Scientist: The target is a VCBS repeat-containing protein from Nitrospirales, possibly just one domain of it.

Its sequence is: MSAPAEEVAIALLTQNTNTNPHKNQDLNGDGKADLIWRNATSGAVAIWLMNGLTITSTSFPDSAPTAWDIQAVGDLNGDGKSDVIWRNNSNRAVAVWLMNGATITFTTFPGAPSTDWKIQ

The starting design is a 70-residue minibinder: LTRLERAARLHMRRAGLAFEKIAETADELRYRQVSFPEVILTARLAGDRVKVRQTYNGDKSMGKPVAYNL

A model of the two together, with the target as the first chain:
């Protein structure tokens, strides 16, 4: 199942910072940006591993409930591979998926800071 | 240490968060995160492995398990 273009635009806009934008979306650690898709209806997550303009892999690691939004993509554990940071849109909870390419290797919930604090 | 406790401790170390045990049976351990009590860490026997996950408000769709062969 391919991710729709609408979800690509939303994910790119939410990650539009000047702090390491290409490194923040390198899921397999090859130094090249990859794409994460979010199906807003089903909650599915899809990944395109990219080599420039070429899709080298399409996968569907899992889904997440629609109450959770992707807030940031970046390397949290220092392994050179970007990870996914989630925020619950109904409350303040933060979730993290540690990734190895298209594989979720670890999930944790570090906290629930006030929504006055924005993930950058 | 039992396989359940070894897997739970490894999982807690990977998270870098403090947990306290709240339940124990022959095939399952449960811990609550000290600073964020809606988060439960569950270690459960699954055949020859131990599956450990964290859940927020019991939601297994967000809280993905990890299997340990310890």

Where does it sit on the target?

Colleague: Across strands and loops bearing the target's aromatic Trp68, Trp86, Trp97, Phe106 and Phe109. The structures and binding effects we discuss, however plausible, are predictions rather than measurements.

Scientist: Does editing the binder with Arg14Phe + Gln54Gly + Met62Ile + Lys64Gly help or hurt?

Colleague: It hurts predicted binding, so the start remains the incumbent. Originally, binder Arg14 and Gln54 hydrogen-bond to a target strand, Met62 nestles among the target's tryptophans, and Lys64 forms a salt bridge with target Asp62. The variant has no reliable placement, and no single edit can be blamed.

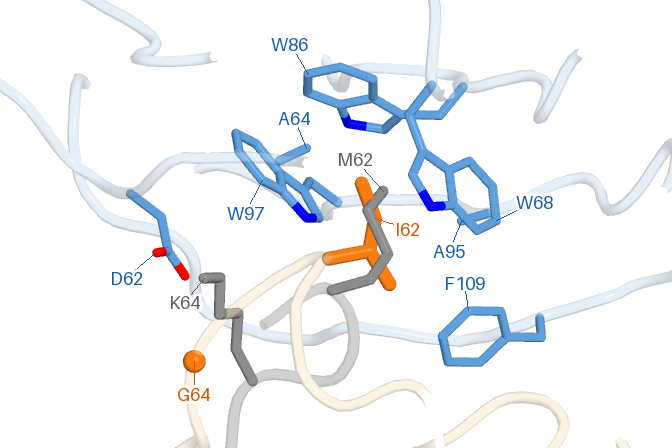
Met62Ile + Lys64Gly near target Asp62, Trp68 and Trp97, with old side chains gray, new ones orange and target residues blue. Only one of the repeated predictions is pictured each time, with dashes for its possible hydrogen bonds; the description keeps to bonds found in a majority of the models.

Scientist: Does Phe36Ile + Gln54Glu push affinity up or down?

Colleague: Sharply up in the prediction, making this the incumbent. In a binder loop, the smaller Ile36 keeps target Gly111 and Ala112 but releases Ala93 and Phe109. On a binder strand, Glu54 retains the hydrogen bond to target Thr108 but loses the one to Thr107's backbone. Binder Gln33 gains a bond to target Phe109's backbone. The pair may let the binder settle better, though their contributions can't be separated.

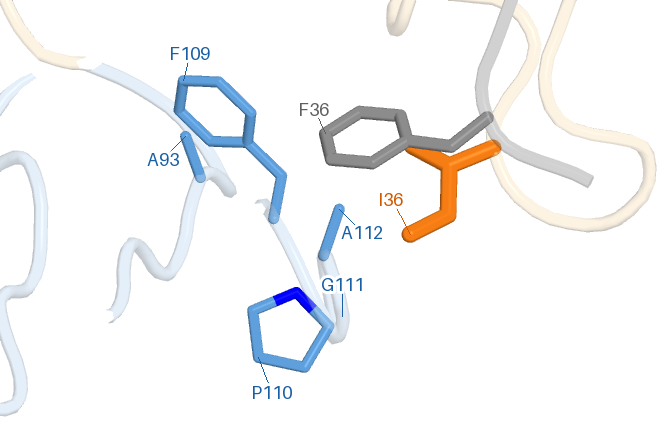
Phe36Ile beside target Phe109, Gly111 and Ala112.

Scientist: Where does Ser61Val stand relative to the incumbent?

Colleague: Far behind in predicted binding. Either side chain in this binder loop touches target Pro65, so the contacts don't explain it. Perhaps branched valine suits the loop's shape poorly.

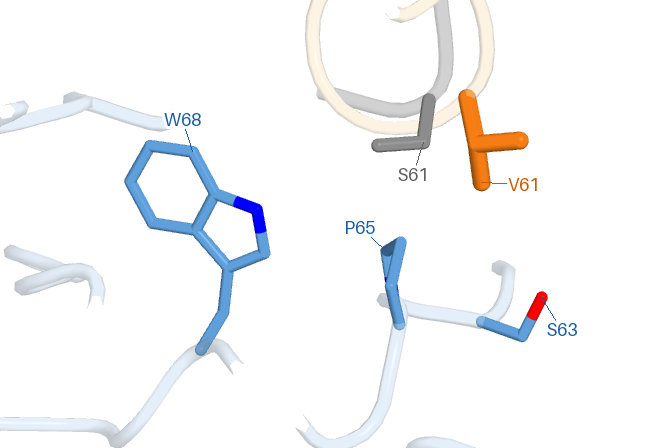
Ser61Val beside target Ser63, Pro65 and Trp68.

Scientist: Does Met62Pro leave binding intact?

Colleague: No, it impairs modelled binding. Proline still meets the target's three tryptophans but misses Phe109, while binder Lys64 loses packing against target Trp97, Ile104 and Thr107. A short, rigid residue may both reach less and reshape this loop.

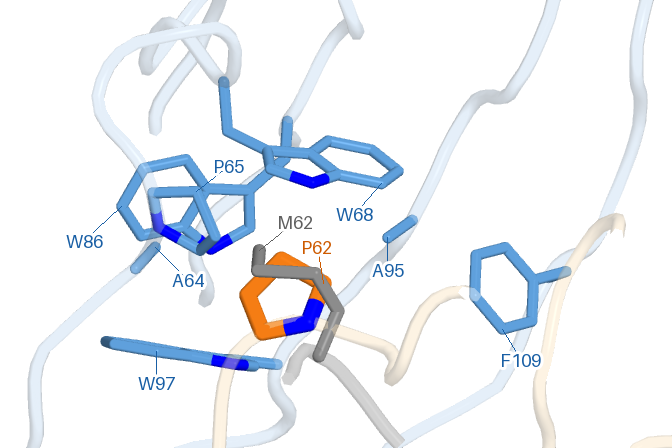
Met62Pro among target Trp68, Trp86, Trp97 and Phe109.

Scientist: How does His11Thr + Leu17Asp + Ile36Leu + Tyr56Ala alter the interaction?

Colleague: The computed interaction is greatly diminished, with no dependable bound arrangement. In the incumbent, His11 rests on target Phe106, and Tyr56 on target Ala93, Phe109 and Ala112. Removing both rings could be costly, but the other edits may contribute.

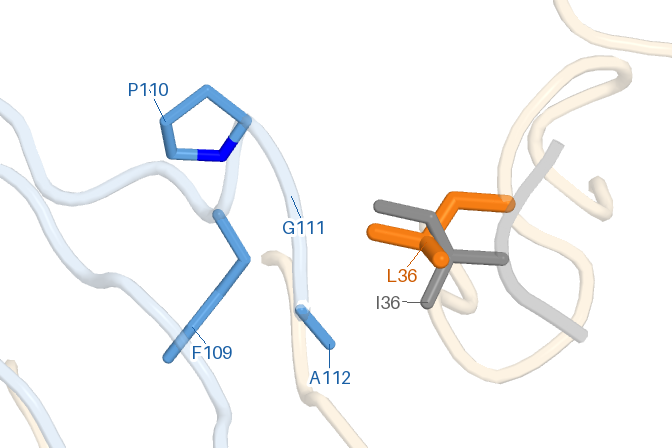
Ile36Leu near target Pro110, Gly111 and Ala112.

Scientist: Does Arg14Glu + Ala15Glu help or hurt?

Colleague: It is predicted to hurt badly. Both original residues lie on the binder's helix against target Phe106. Adjacent negative charges probably suit that nonpolar ring poorly, although the variant's position is too uncertain to tell.

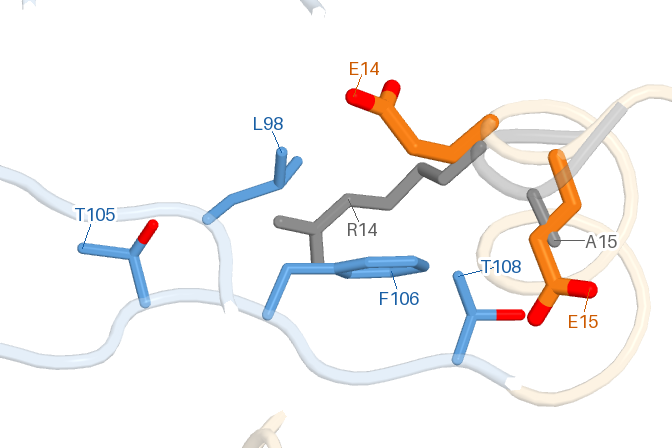
Arg14Glu + Ala15Glu near target Thr105, Phe106 and Thr108.

Scientist: Which way does Met62Tyr + Lys64Trp move affinity?

Colleague: Down, as modelled. Of methionine's target partners, binder Tyr62 keeps only Trp68. Binder Trp64 picks up several, including Ala95 and Trp97, but gives up the salt bridge to target Asp62. That new packing apparently doesn't repay the losses.

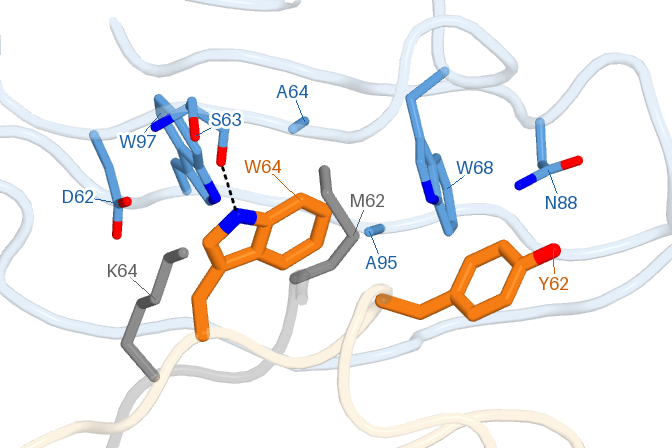
Met62Tyr + Lys64Trp near target Asp62, Trp68 and Trp97.

Scientist: Where does Arg14Gly + Ile36Leu + Glu54Met + Val66Ile stand?

Colleague: Far behind the incumbent in expected binding, with no trustworthy structure of the complex. Glycine removes a side chain that meets target Phe106 and may loosen the helix, while methionine is a poor substitute for glutamate's hydrogen bond to target Thr108. Neither explanation is tested alone.

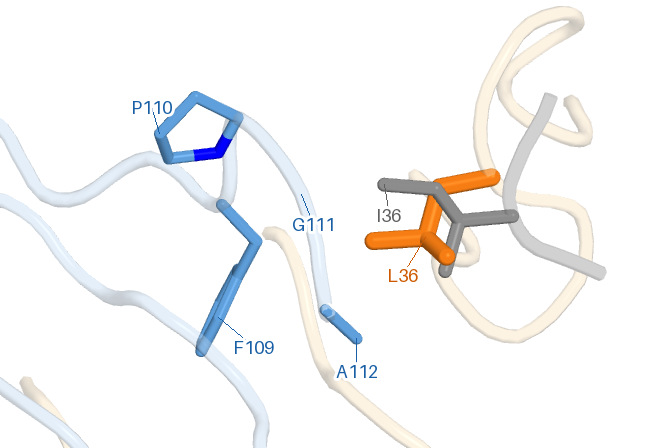
Ile36Leu alongside target Phe109 through Ala112.

Scientist: Does Tyr56Trp leave binding intact?

Colleague: Yes, and predicted binding improves, so this becomes the incumbent. From its binder strand, tryptophan keeps target Ala93, Phe109 and Ala112 and adds Asn91 and Arg92. Its larger ring system seems to span the two target loops more fully.

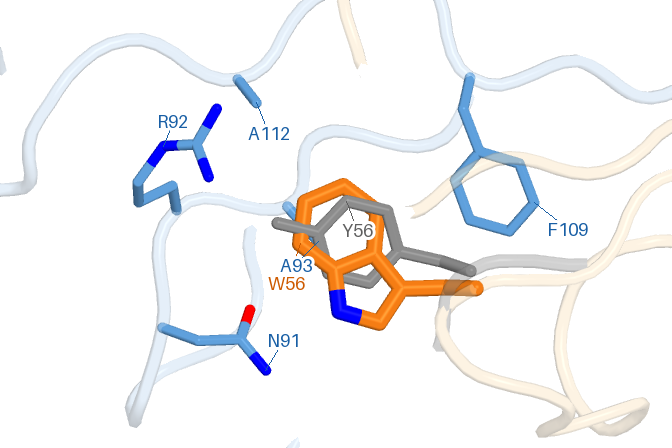
Tyr56Trp against target Asn91, Arg92, Ala93 and Phe109.

Scientist: What does His11Tyr + Met62Leu + Gly63Lys + Lys64Asn do to the interaction?

Colleague: It greatly weakens it in the prediction. Binder Leu62 reaches only target Trp68 and Trp86, and Asn64 lacks the salt bridge to target Asp62. Binder Tyr11 and Lys63 add hydrogen bonds, but seemingly too little to compensate.

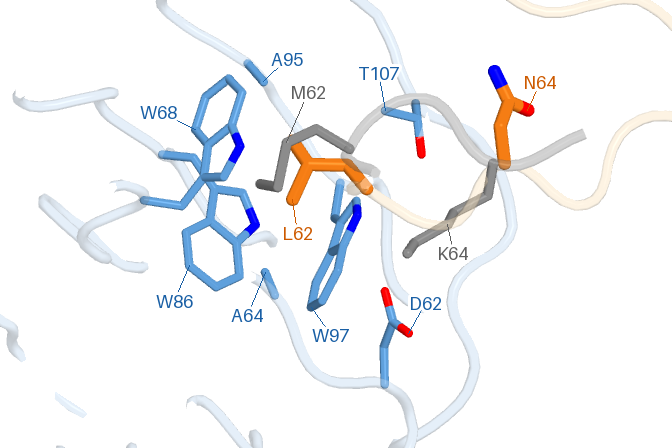
Met62Leu + Lys64Asn near target Asp62, Trp68 and Trp86.

Scientist: Does Thr2Ser + His11Phe + Leu17Gln + Met62Phe help or hurt?

Colleague: It helps computed binding, and all four edits enter the incumbent. Binder Phe62 keeps methionine's packing partners and adds target Thr107, though the backbone hydrogen bond to target Trp97 goes. Binder Phe11 stays on target Phe106, and Arg14 gains a hydrogen bond to target Thr105. Binder Ser2 and Gln17 make little or no contact. Aromatic packing is a plausible cause, but no edit is isolated.

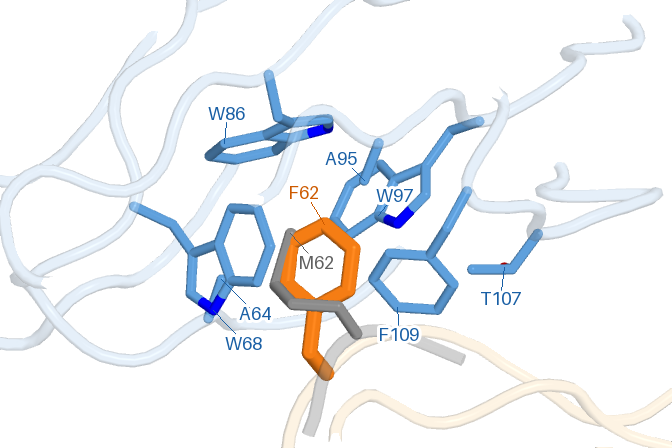
Met62Phe among target Trp68, Trp86, Trp97 and Thr107.

Scientist: Does Gln17Phe send affinity up or down?

Colleague: Predicted affinity goes down. Glutamine in this binder loop only grazes target Pro110, whereas phenylalanine lies against it. However, binder Gln33 loses its hydrogen bond to target Phe109's backbone, which may outweigh the added packing.

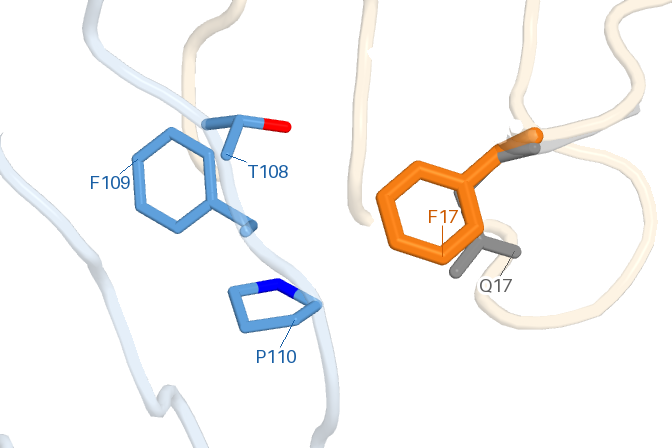
Gln17Phe beside target Thr108, Phe109 and Pro110.

Scientist: How does Phe62Gln compare with the incumbent?

Colleague: Its modelled binding falls far behind. Glutamine retains target Trp68 and Phe109 but loses Ala64, Trp86, Ala95, Trp97 and Thr107. A polar amide probably fills this largely hydrophobic pocket poorly.

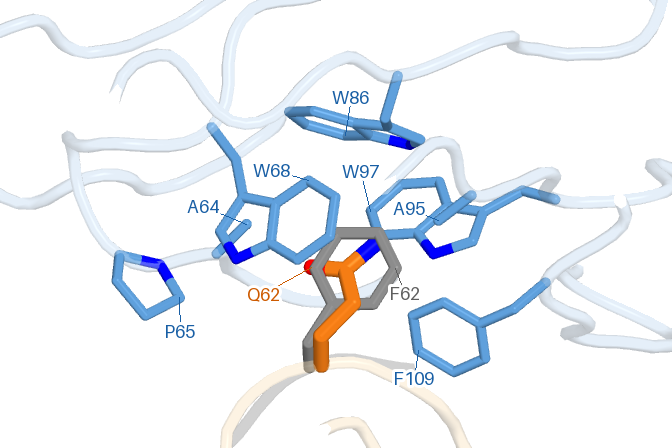
Phe62Gln among target Trp68, Trp86, Trp97 and Phe109.

Scientist: Is binding preserved with Ala15Leu?

Colleague: No, it is predicted to suffer severely. Leucine keeps target Phe106 and adds Thr108. Binder Gln17 gains a hydrogen bond to target Phe109, but Gln33 loses its own, and Arg14 loses one to target Thr105. Extra bulk on this helix face may shift the binder.

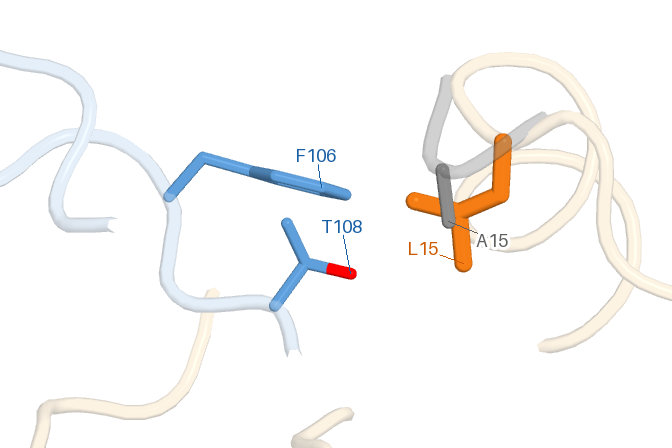
Ala15Leu beside target Phe106 and Thr108.

Scientist: How does Phe11Trp + Val39Ile + Lys64Asn + Val66Gln change the interaction?

Colleague: The modelled interaction is much diminished. Binder Trp11 and Ile39 keep their respective target partners, Phe106 and Phe109. But binder Asn64 trades the salt bridge with target Asp62 for a hydrogen bond, and polar Gln66 only brushes target Phe106, where valine packs. Either loss could matter.

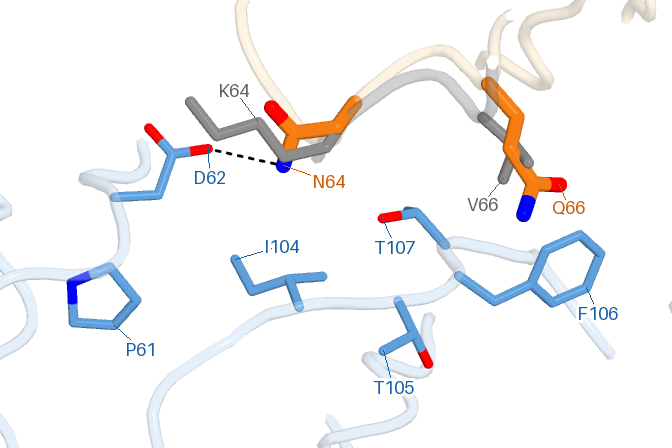
Lys64Asn + Val66Gln near target Asp62, Ile104 and Phe106.

Scientist: Does Leu45Arg help or hurt?

Colleague: Neither, by the prediction, so the incumbent stays. Neither residue at this binder strand position holds a contact with the target, which probably explains why the charge is tolerated.

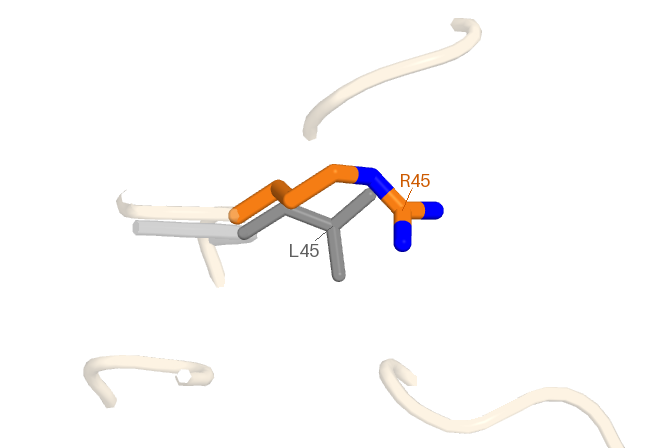
Leu45Arg, with no target residue close enough to be drawn.

Scientist: Does Trp56Ser raise or lower affinity?

Colleague: It lowers expected affinity steeply. Serine keeps only target Phe109, abandoning Asn91, Arg92, Ala93 and Ala112. Together with the gain from tyrosine to tryptophan, this suggests that broad coverage matters here.

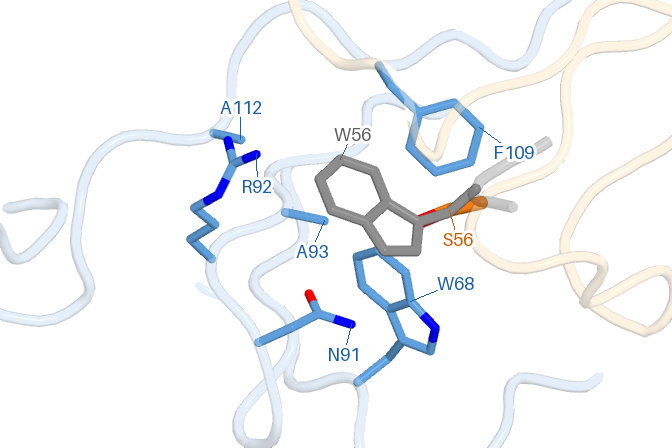
Trp56Ser near target Asn91, Arg92, Ala93 and Phe109.

Scientist: Where does Phe11Tyr + Glu54Leu + Phe62Gly + Lys64Leu stand?

Colleague: Far behind the incumbent in computed binding. It removes the pocket-filling ring, the charge facing target Asp62 and the side-chain hydrogen-bond partner of target Thr108. The variant can't be placed with confidence, so its own contacts are unknown.

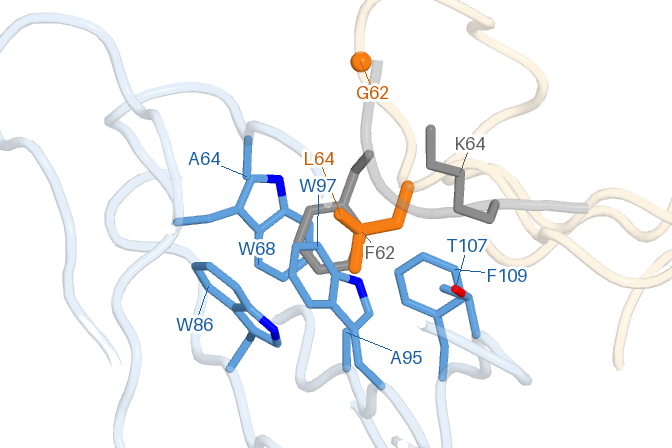
Phe62Gly + Lys64Leu, laid onto the incumbent's pose, near target Trp68, Trp86 and Trp97.

Scientist: Does Arg14His leave binding intact?

Colleague: Yes, predicted binding is essentially untouched, and the incumbent keeps arginine. Histidine still leans on target Phe106 but loses the hydrogen bonds to Thr105, suggesting those bonds are dispensable.

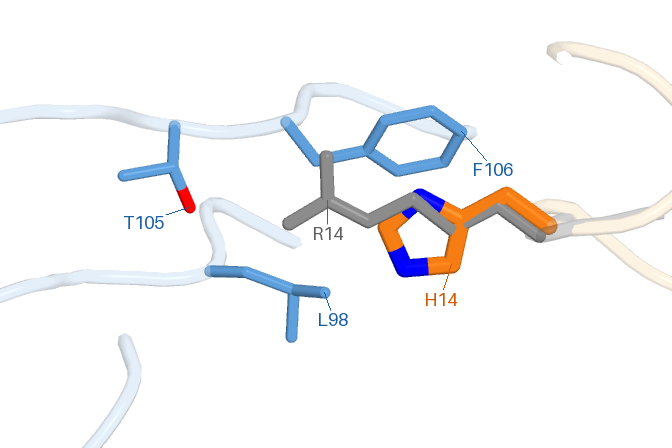
Arg14His beside target Leu98, Thr105 and Phe106.

Scientist: Which design is best overall?

Colleague: The one carrying Thr2Ser + His11Phe + Leu17Gln + Phe36Ile + Gln54Glu + Tyr56Trp + Met62Phe. It is predicted to bind far better than the start, with a confidently modelled interface.

Its sequence is: LSRLERAARLFMRRAGQAFEKIAETADELRYRQVSIPEVILTARLAGDRVKVRETWNGDKSFGKPVAYNL

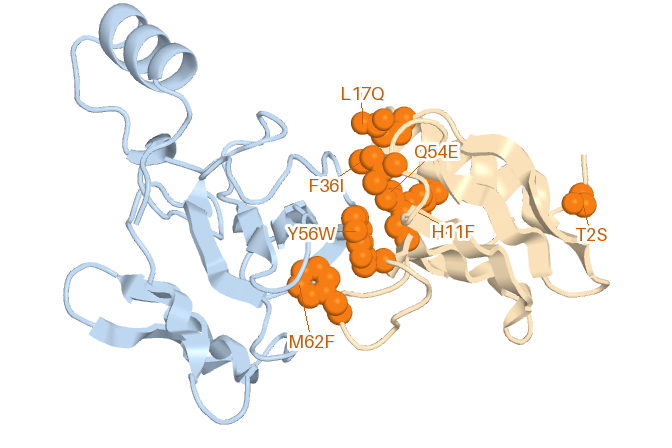
The final complex, with the target pale blue, the binder pale orange and side chains that differ from the start as orange spheres.

Scientist: What does this target want from a binder?

Colleague: The predictions favor two aromatic anchors: phenylalanine at binder position 62, among target Trp68, Trp86 and Trp97, and tryptophan at 56, spanning the target loops around Ala93 and Phe109. They also favor surrounding target Phe106 with binder Phe11, Val66, a small Ala15, and arginine or histidine at 14.

Binder Ile36 and Glu54 are favored as a pair, with Glu54 and Gln33 hydrogen-bonding along target Thr108 and Phe109. A positive Lys64 facing target Asp62 looks worth keeping, although it never changes alone. The predictions argue against glutamine or proline at binder position 62, a small residue at 56, valine at 61, phenylalanine at 17, bulk at 15, and paired acids on the helix facing target Phe106.